User: The target is a CBS domain-containing protein from Chloroflexota: MKLELVKNWMTHDVITITPETTLPEAHKLMADYRIRRLPVVKNGHLVGIVTRGDIRGAEASDATSLSVWELNYLLSNLKIKEIMTHHPIVISQEANIDEAAQLMLENKISGLPVVDYHGELVGIITESDIFRIVVQAWREVSADNVM

The starting antibody Fv is: VH: EVQLVQSGPELKKPGASVKVSCKASGYTFTDYKLNWVRQAPGQGLEWMGWIRADTGEPTYADDFKGRFVFSLDTSVSTAYLQISSLKAEDTAVYYCERGGDADNWGQGTLVTVSS VL: DIQVTQSPSSLSASVGDRVTITCITSTDEFFYLNWYQQKPGKVPKLLISGATKLQPGVPSRFSGSGSGTDFTLTISSLQPEDVATYYCLQTHPDAYTFGQGTKVEIK

Modelled complex:
């Protein structure tokens, strides 16, 4: 049975942001592209990850004691580096898909940034990619059994 | 297969210039940055900086800001290191190195600077 | 700038000995820590990436450990072919830094 490598199934054209991206800019990117997570890169290197939940949590956290004007000002200037997950869990593009699935299960996360051996971001792999592999494998088994 | 093939050895006098080439093959050149690494005779490895192949933007280590210039020609998948106003202490082997999924070093280029 | 202190600068050991080489970095920011072997006249060879991941074709007597700022390369049973200089490399997003190297010799 041929090994399935992360690089064969990962998304290569990843939408990313920088540590200096503002919270509203990141939120808009997530909405525009219908994505739930954004890798944060500096000079091509992965330095963090931010999720839609992180953004919603930051927005809710600031709302409790401020006027509408004060809240809008703070949120419009809040940088992603202040709310992002530092030291995100990553996987190598040379890793097997089962390693990716295991990391997602063990860490209760739905997507992994994929890096090279310098720590540069080269892709992202998600639970949906794992499901596509499973669906493809079932279709191949079904086609063989019809024979 | 990824290969980085560097230009041949150079013998130069102090004050001259040299241009070392690093020709890449076996991958999409613009997908990875290239590092330059120096090793003087009997000494350790020194990271000199990188150049982003997608933008052509270089980054230099502090000790290499000035006389060292990185450039590239994407039409021939080649990166260049130019050293101006050569000094005796520039005598070294210069490596190009690509990150990625494998260990990818050029074979090294010996630059000798002597009067 | 990030400093990397590699120790020892050289060592001598007998065949079969356990050898350890350490790298200490000046920051615990996100970065990879890689280990390279360089034999005389050869290009450096990647042994371990991301502090712990053994590269294909590298003997299992090599291992890496550590996190944060303290990292170790271990050779569990030194062999004659392991005579080389070993370097760590940290890959911080702003700049990379090699350790100064550890020359390993057989007694």
């Amino acid at each position: 049975m041929k090994l399935e490598l992360v690089k064969n199934w990962m998304t290569h054209d990843v939408i990313t942001i920088t540590p200096e991206t503002t919270l509203p800019e990141a939120h808009k990117l997530m909405a525009d592209y219908r994505i739930r997570r954004l890798p944060v890169v500096k000079n091509g290197h992965l330095v963090g990850i931010v999720t839609r939940g992180d953004i919603r949590g930051a927005e809710a956290s600031d709302a409790t004691s401020l006027s509408v004007w004060e809240l809008n000002y703070l949120l419009s200037n809040l940088k992603i580096k202040e709310i992002m997950t530092h030291h995100p869990i990553v996987i190598s593009q040379e890793a097997n898909i089962d390693e990716a699935a295991q990391l997602m299960l063990e860490n209760k996360i739905s997507g992994l940034p994929v890096v090279d051996y310098h720590g540069e971001l080269v892709g992202i792999i998600t639970e949906s990619d794992i499901f596509r592999i499973v669906v493809q494998a079932w279709r191949e088994v079904s086609a063989d059994n019809v024979m | 297969e990824v290969q980085l093939v560097q230009s041949g050895p150079e013998l130069k006098k102090p004050g001259a210039s040299v241009k070392v080439s690093c020709k890449a093959s076996g991958y999409t050149f613009t997908d990875y940055k290239l590092n330059w690494v120096r090793q003087a005779p009997g000494q350790g490895l020194e990271w000199m900086g990188w150049i982003r192949a997608d933008t052509g933007e270089p980054t230099y280590a502090d000790d290499f800001k000035g006389r060292f210039v990185f450039s590239l020609d994407t039409s021939v998948s080649t990166a260049y290191l130019q050293i101006s106003s050569l000094k005796a202490e520039d005598t070294a082997v210069y490596y190009c190195e690509r990150g990625g999924d494998a260990d990818n070093w050029g074979q090294g280029t010996l630059v000798t600077v002597s009067s | 700038d990030i400093q990397v202190t590699q120790s020892p600068s050289s060592l001598s050991a007998s065949v079969g000995d356990r050898v350890t080489i350490t790298c200490i970095t000046s920051t615990d920011e996100f970065f990879y820590l890689n280990w390279y072997q360089q034999k005389p006249g050869k290009v450096p060879k990647l042994l371990i990436s991301g502090a712990t991941k053994l590269q294909p074709g590298v003997p299992s007597r090599f291992s890496g450990s550590g996190s944060g700022t303290d990292f170790t390369l271990t050779i569990s049973s030194l062999q004659p072919e392991d005579v080389a200089t070993y370097y760590c490399l940290q890959t911080h997003p702003d700049a990379y830094t090699f350790g100064q190297g550890t020359k390993v010799e057989i007694k």

Expert: All structures and binding effects discussed here are computed predictions, not experimental measurements.

User: Numbering each chain sequentially, with H: for heavy, L: for light and target residues unprefixed, how does the H:G100D, H:D103S, L:F30Y, L:Y96H variant fare against the start?

Expert: It is predicted to fare worse. In the start, the H:G100 backbone hydrogen-bonds to D116, while L:Y96 hydrogen-bonds to H45 and rests against H45 and H118. The variant cannot be placed reliably on the target, so the cause is unclear.

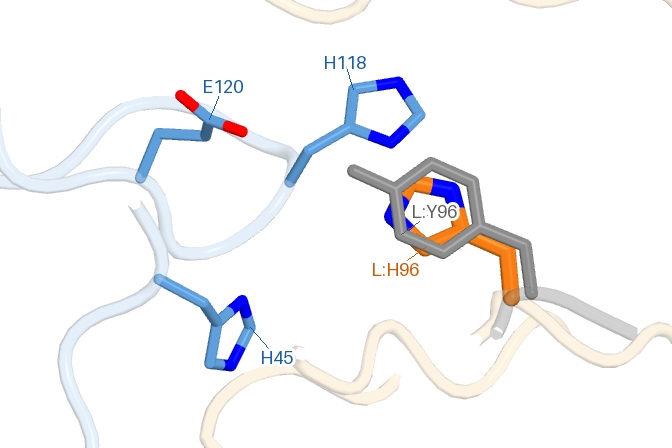
L:Y96H beside H45, H118 and E120, with the old side chain gray, the new one orange and target residues blue. Throughout, dashed lines are the polar contacts of just the one model drawn; a bond that most other predictions lack is treated as absent in the text.

User: Is binding stronger or weaker with H:K33S and L:E29D?

Expert: Stronger, as modelled. The lysine hydrogen-bonds to H45 and the N43 backbone and forms a salt bridge with E120. Serine simply hydrogen-bonds to E120, and H:R52 takes over the bridge, perhaps because the smaller neighbour leaves room. Meanwhile, H:D101 loses its salt bridge with K7, and L:E29D removes a faint contact with H87. This becomes the best design so far.

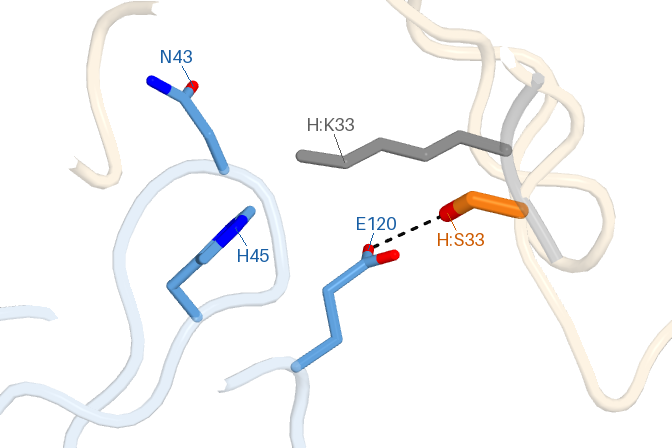
H:K33S with target residues N43, H45 and E120.

User: Does adding H:D103E, L:K53R and L:H92N reduce affinity?

Expert: Yes, it reduces predicted affinity. Yet H:E103 gains contact with Y117, L:R53 forms a salt bridge with E99, and H:D101 pairs with K7 again. Position L:92 has no lasting contact either way. These contacts do not explain the decline.

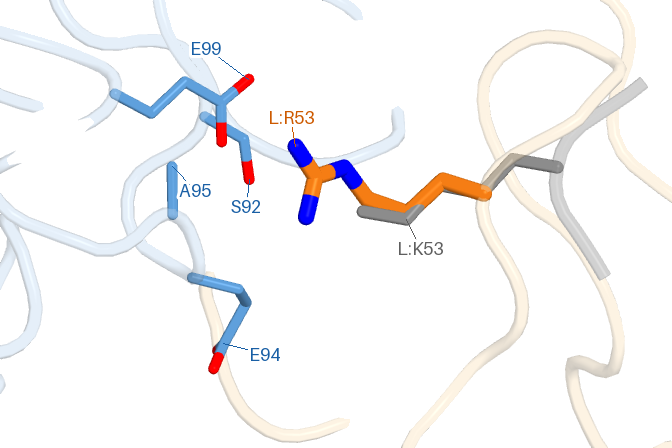
L:K53R with target residues S92, E94, A95 and E99.

User: How would binding shift with H:S33K, H:G99L, H:D101E and L:Y96F?

Expert: It is expected to weaken. Lysine reclaims E120 at the expense of H:R52. H:E101 gives up the aspartate's hydrogen bond to Q93 while staying near negatively charged E94, and L:F96 lacks the hydroxyl that bonds to H45. H:L99 meets H118, but neighbouring H:G100 loses its bond to D116. The lost polar contacts may outweigh the new packing.

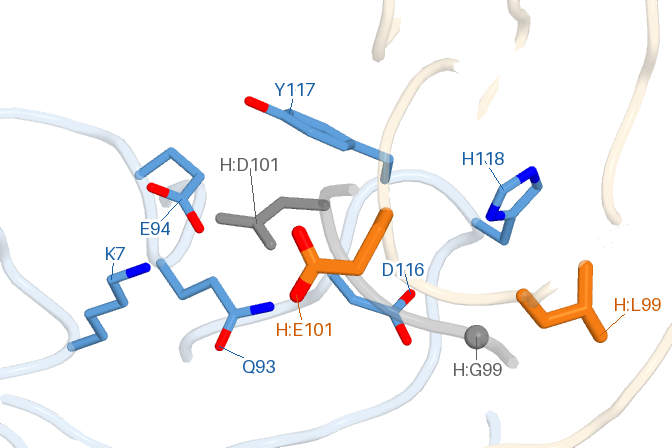
H:D101E and H:G99L with target residues K7, Q93, E94, D116, Y117 and H118.

User: Would the H:S33R, H:D101I, L:Y96H variant bind less well than the best design so far?

Expert: Yes, far less well in the prediction. The replaced residues hydrogen-bond to E120, Q93 and H45 respectively, so three polar contacts are at stake together. No dependable bound structure emerges to show which matters most.

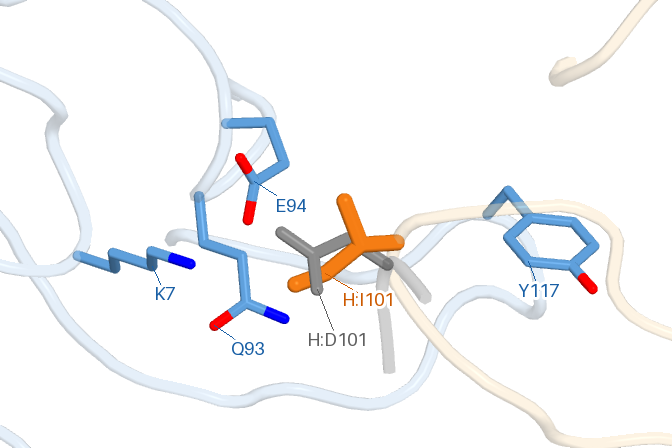
H:D101I with target residues K7, Q93, E94 and Y117.

User: Briefly, how does the H:G99P, H:D101N, L:S49A, L:Y96F variant fare?

Expert: It is predicted to fare far worse. Beforehand, L:S49 lies against Y117, H:D101 bonds to Q93 and L:Y96 bonds to H45. Proline could restrict the CDR-H3 backbone, and phenylalanine cannot make tyrosine's hydrogen bond, but the variant's placement is too uncertain to confirm either explanation.

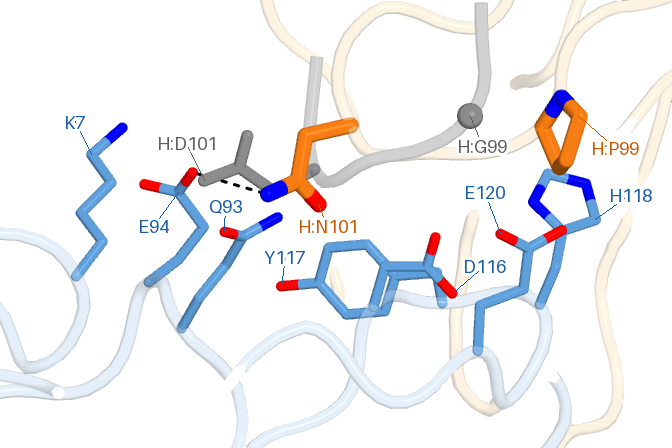
H:D101N and H:G99P with target residues including Q93, E94, D116 and H118.

User: Stronger or weaker with H:D31E, H:G100N, L:Y32H and L:Y96Q?

Expert: Much weaker, by prediction. The two tyrosines normally cover H45, Y117 and H118 between them. Smaller, more polar replacements may cover those rings poorly, though there is no trustworthy complex to inspect, and the heavy-chain substitutions could also contribute.

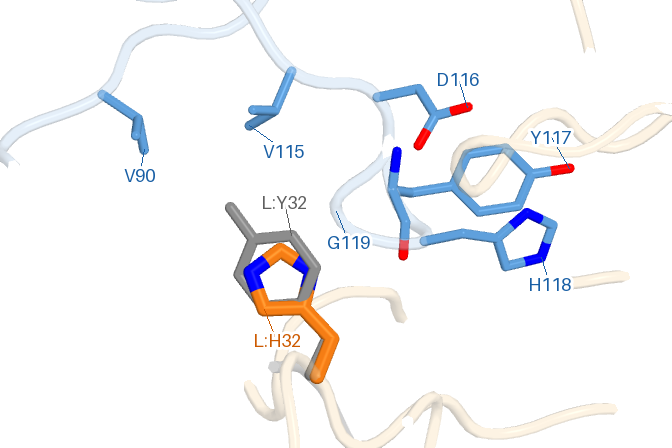
L:Y32H, with the variant laid onto the earlier design's pose, near V90, V115, Y117 and H118.

User: Do H:S33K, L:F30I and L:Y32I reduce affinity?

Expert: Yes, computed affinity falls sharply. Where L:Y32 presses against Y117 and H118, isoleucine only grazes them, suggesting that a branched side chain cannot stand in for the broad ring. L:I30 just brushes H87. Lysine restores its original contacts and H:D101 regains K7, but the bridge from H:R52 to E120 disappears again.

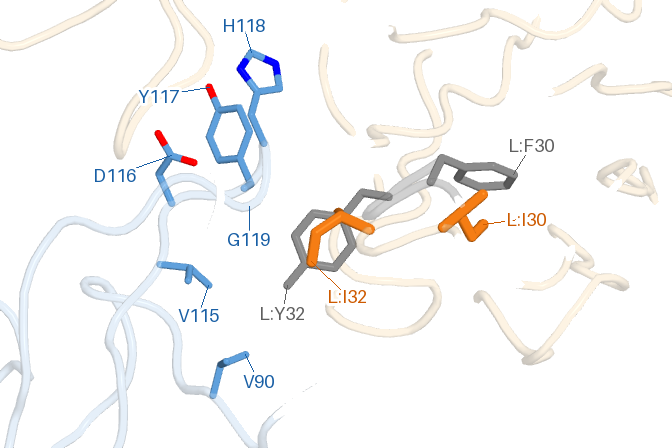
L:Y32I and L:F30I with target residues including V90, V115, Y117 and H118.

User: What would happen to binding with H:D31N and L:N34K?

Expert: It is expected to weaken greatly. H:D31 hardly reaches target H12, whereas L:N34 hydrogen-bonds to the Y117 backbone. A long, charged lysine in place of that short, neutral amide is the likelier cause, although the variant has no reliable docked arrangement to check.

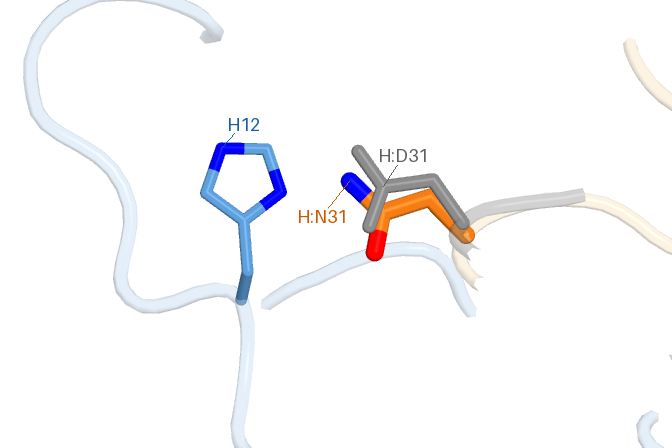
H:D31N near target H12, with the variant laid onto the earlier design's pose.

User: Would the H:T59Y, L:Y32T variant bind less well than the best design so far?

Expert: Yes, less well, as modelled. H:T59 hydrogen-bonds to N43 and sits against it, while tyrosine makes only glancing contact. At L:32, threonine loses H118 and scarcely reaches Y117, again suggesting a need for a large ring. Either loss could matter.

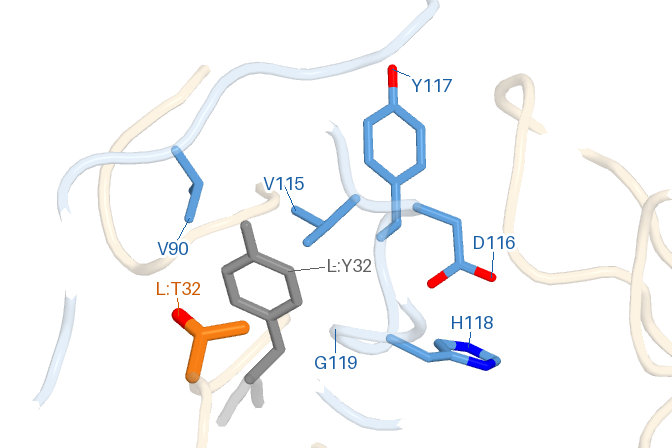
L:Y32T with target residues including V90, V115, Y117 and H118.

User: How does the H:R98T, H:D103E, L:Y32F, L:P93A variant compare?

Expert: It is predicted to fare better. L:F32 keeps Y117 and trades H118 for V90, V115 and G119; a ring without a hydroxyl plausibly suits those nonpolar valines. H:T98 adds a backbone hydrogen bond to Y117 and H:E103 leans against it, where neither predecessor holds a steady contact. L:A93 retains the backbone bond to N43 but loses V47. Elsewhere, L:F30 gains P88 and H:G100 loses its bond to D116. No substitution can take sole credit, and all four are carried forward.

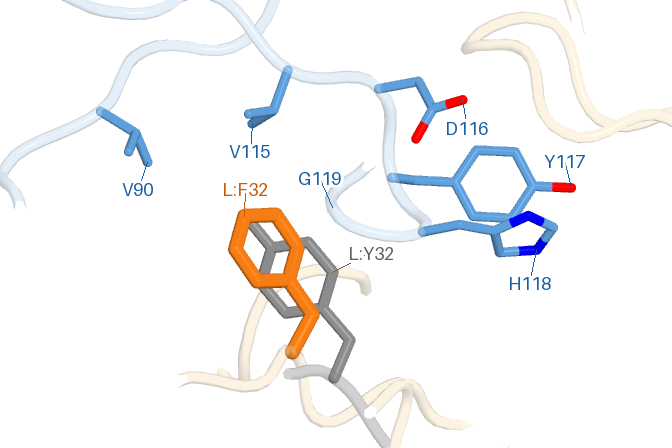
L:Y32F with target residues including V90, V115, Y117 and G119.

User: Which word fits binding after adding L:F31H, L:K53R and L:H92N: stronger or weaker?

Expert: Stronger, in the prediction. L:K53 hydrogen-bonds to S92, whereas arginine lies along S92 and A95 and forms a salt bridge with E99, probably helped by its longer reach. Position L:31 stays without a steady contact, and L:N92 only skims H45. This becomes the best design so far.

It now contains H:D103E, L:K53R and L:H92N, the same trio that fares worse on an earlier design, so their value appears to depend on the surrounding residues.

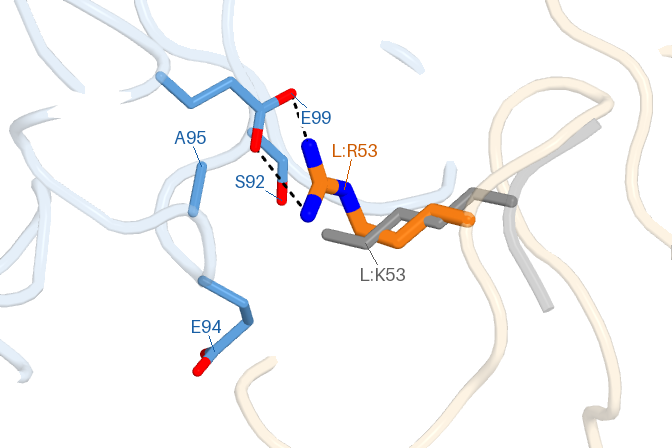
L:K53R beside target residues S92, E94, A95 and E99.

User: Do L:N92T, L:A93E and L:D94Q reduce affinity?

Expert: Yes, modelled affinity drops. Neutral glutamine loses the salt bridge between L:D94 and K42. L:E93 contacts K42, H45 and V47 without replacing that bridge, and L:T92 remains marginal. The position of the negative charge may therefore matter. Heavy-chain contacts also shift, with H:W50 and H:R52 no longer resting on N43.

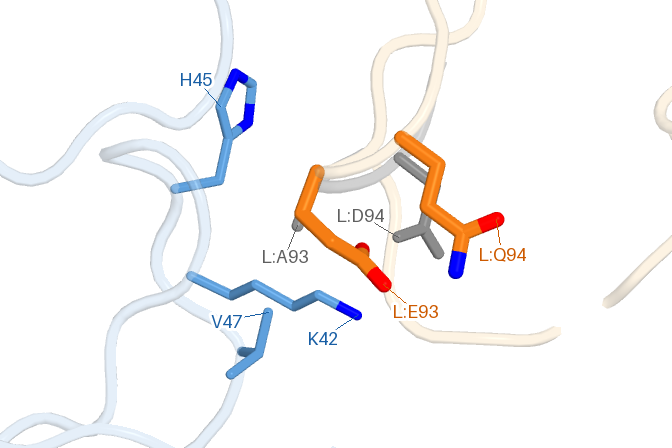
L:A93E and L:D94Q with target residues K42, H45 and V47.

User: How would binding shift if the antibody took on L:D28N and L:F30W?

Expert: It is expected to weaken. L:F30 nestles against L46, H87 and P88 of the target. Tryptophan keeps H87 but exchanges the other two for V90, perhaps because its larger ring fits that spot poorly. Position L:28 only brushes H87 in either form.

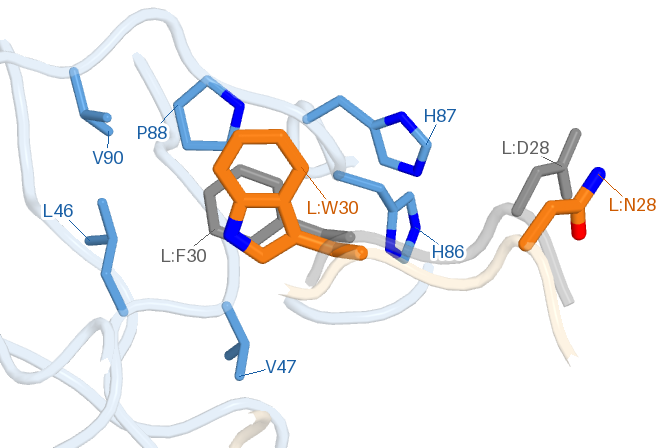
L:F30W and L:D28N with target residues including L46, H87, P88 and V90.

User: Would the L:F30P, L:R53T variant bind less well than the best design so far?

Expert: Yes, it is predicted to bind far less well. Proline retains only H87 among the phenylalanine's partners, and threonine loses all the arginine's contacts, including the E99 salt bridge. L:F32 also loses V90. Weakening two patches at once may explain the size of the drop.

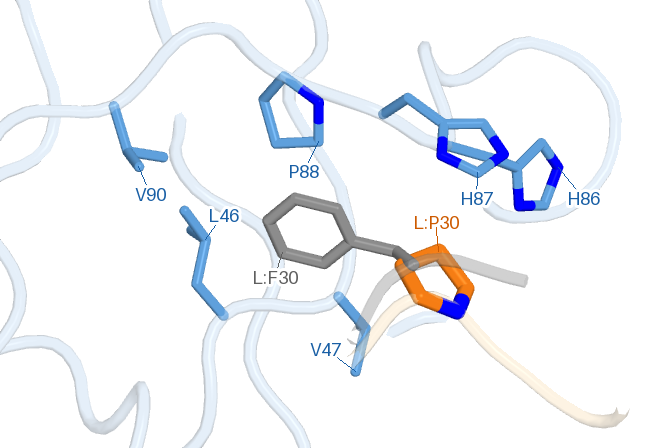
L:F30P with target residues including L46, H87, P88 and V90.

User: Which design is best overall?

Expert: The one carrying H:K33S, H:R98T, H:D103E, L:E29D, L:F31H, L:Y32F, L:K53R, L:H92N and L:P93A. It is predicted to bind far better than the start, and its interface is modelled with confidence.

Its sequence is: VH: EVQLVQSGPELKKPGASVKVSCKASGYTFTDYSLNWVRQAPGQGLEWMGWIRADTGEPTYADDFKGRFVFSLDTSVSTAYLQISSLKAEDTAVYYCETGGDAENWGQGTLVTVSS VL: DIQVTQSPSSLSASVGDRVTITCITSTDDFHFLNWYQQKPGKVPKLLISGATRLQPGVPSRFSGSGSGTDFTLTISSLQPEDVATYYCLQTNADAYTFGQGTKVEIK

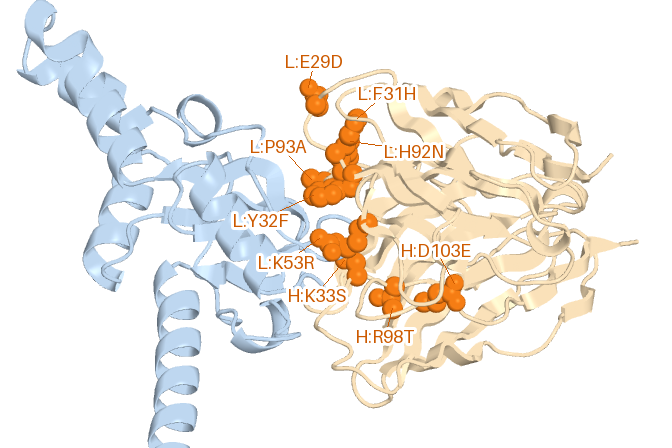
The whole final complex, with the target pale blue, the binder pale orange and side chains that differ from the start as orange spheres.

User: What does this target want from a binder?

Expert: The predictions favor hydrogen bonds and close packing around Y117 and H118. L:N34 and L:T91 bond to that loop's backbone, H:E97 bonds to H118, and L:L46 lies against Y117. L:Y96 spans H118 and H45, offering both a ring and a hydroxyl.

Around this centre, they favor phenylalanine at L:32 against V90 and V115, phenylalanine at L:30 against L46, H87 and P88, and H:W50 against N43 and H45. A small serine at H:33 suits E120. Three charge pairs complete the interface: L:R53 with E99, L:D94 with K42, and H:D101 with K7.

They disfavor variants with long basic residues at H:33 or L:34, smaller side chains at L:32, tryptophan or proline at L:30, or replacements for H:G99, H:G100, H:D101, L:D94 or L:Y96. Because every variant combines substitutions, these preferences at single positions remain inferences.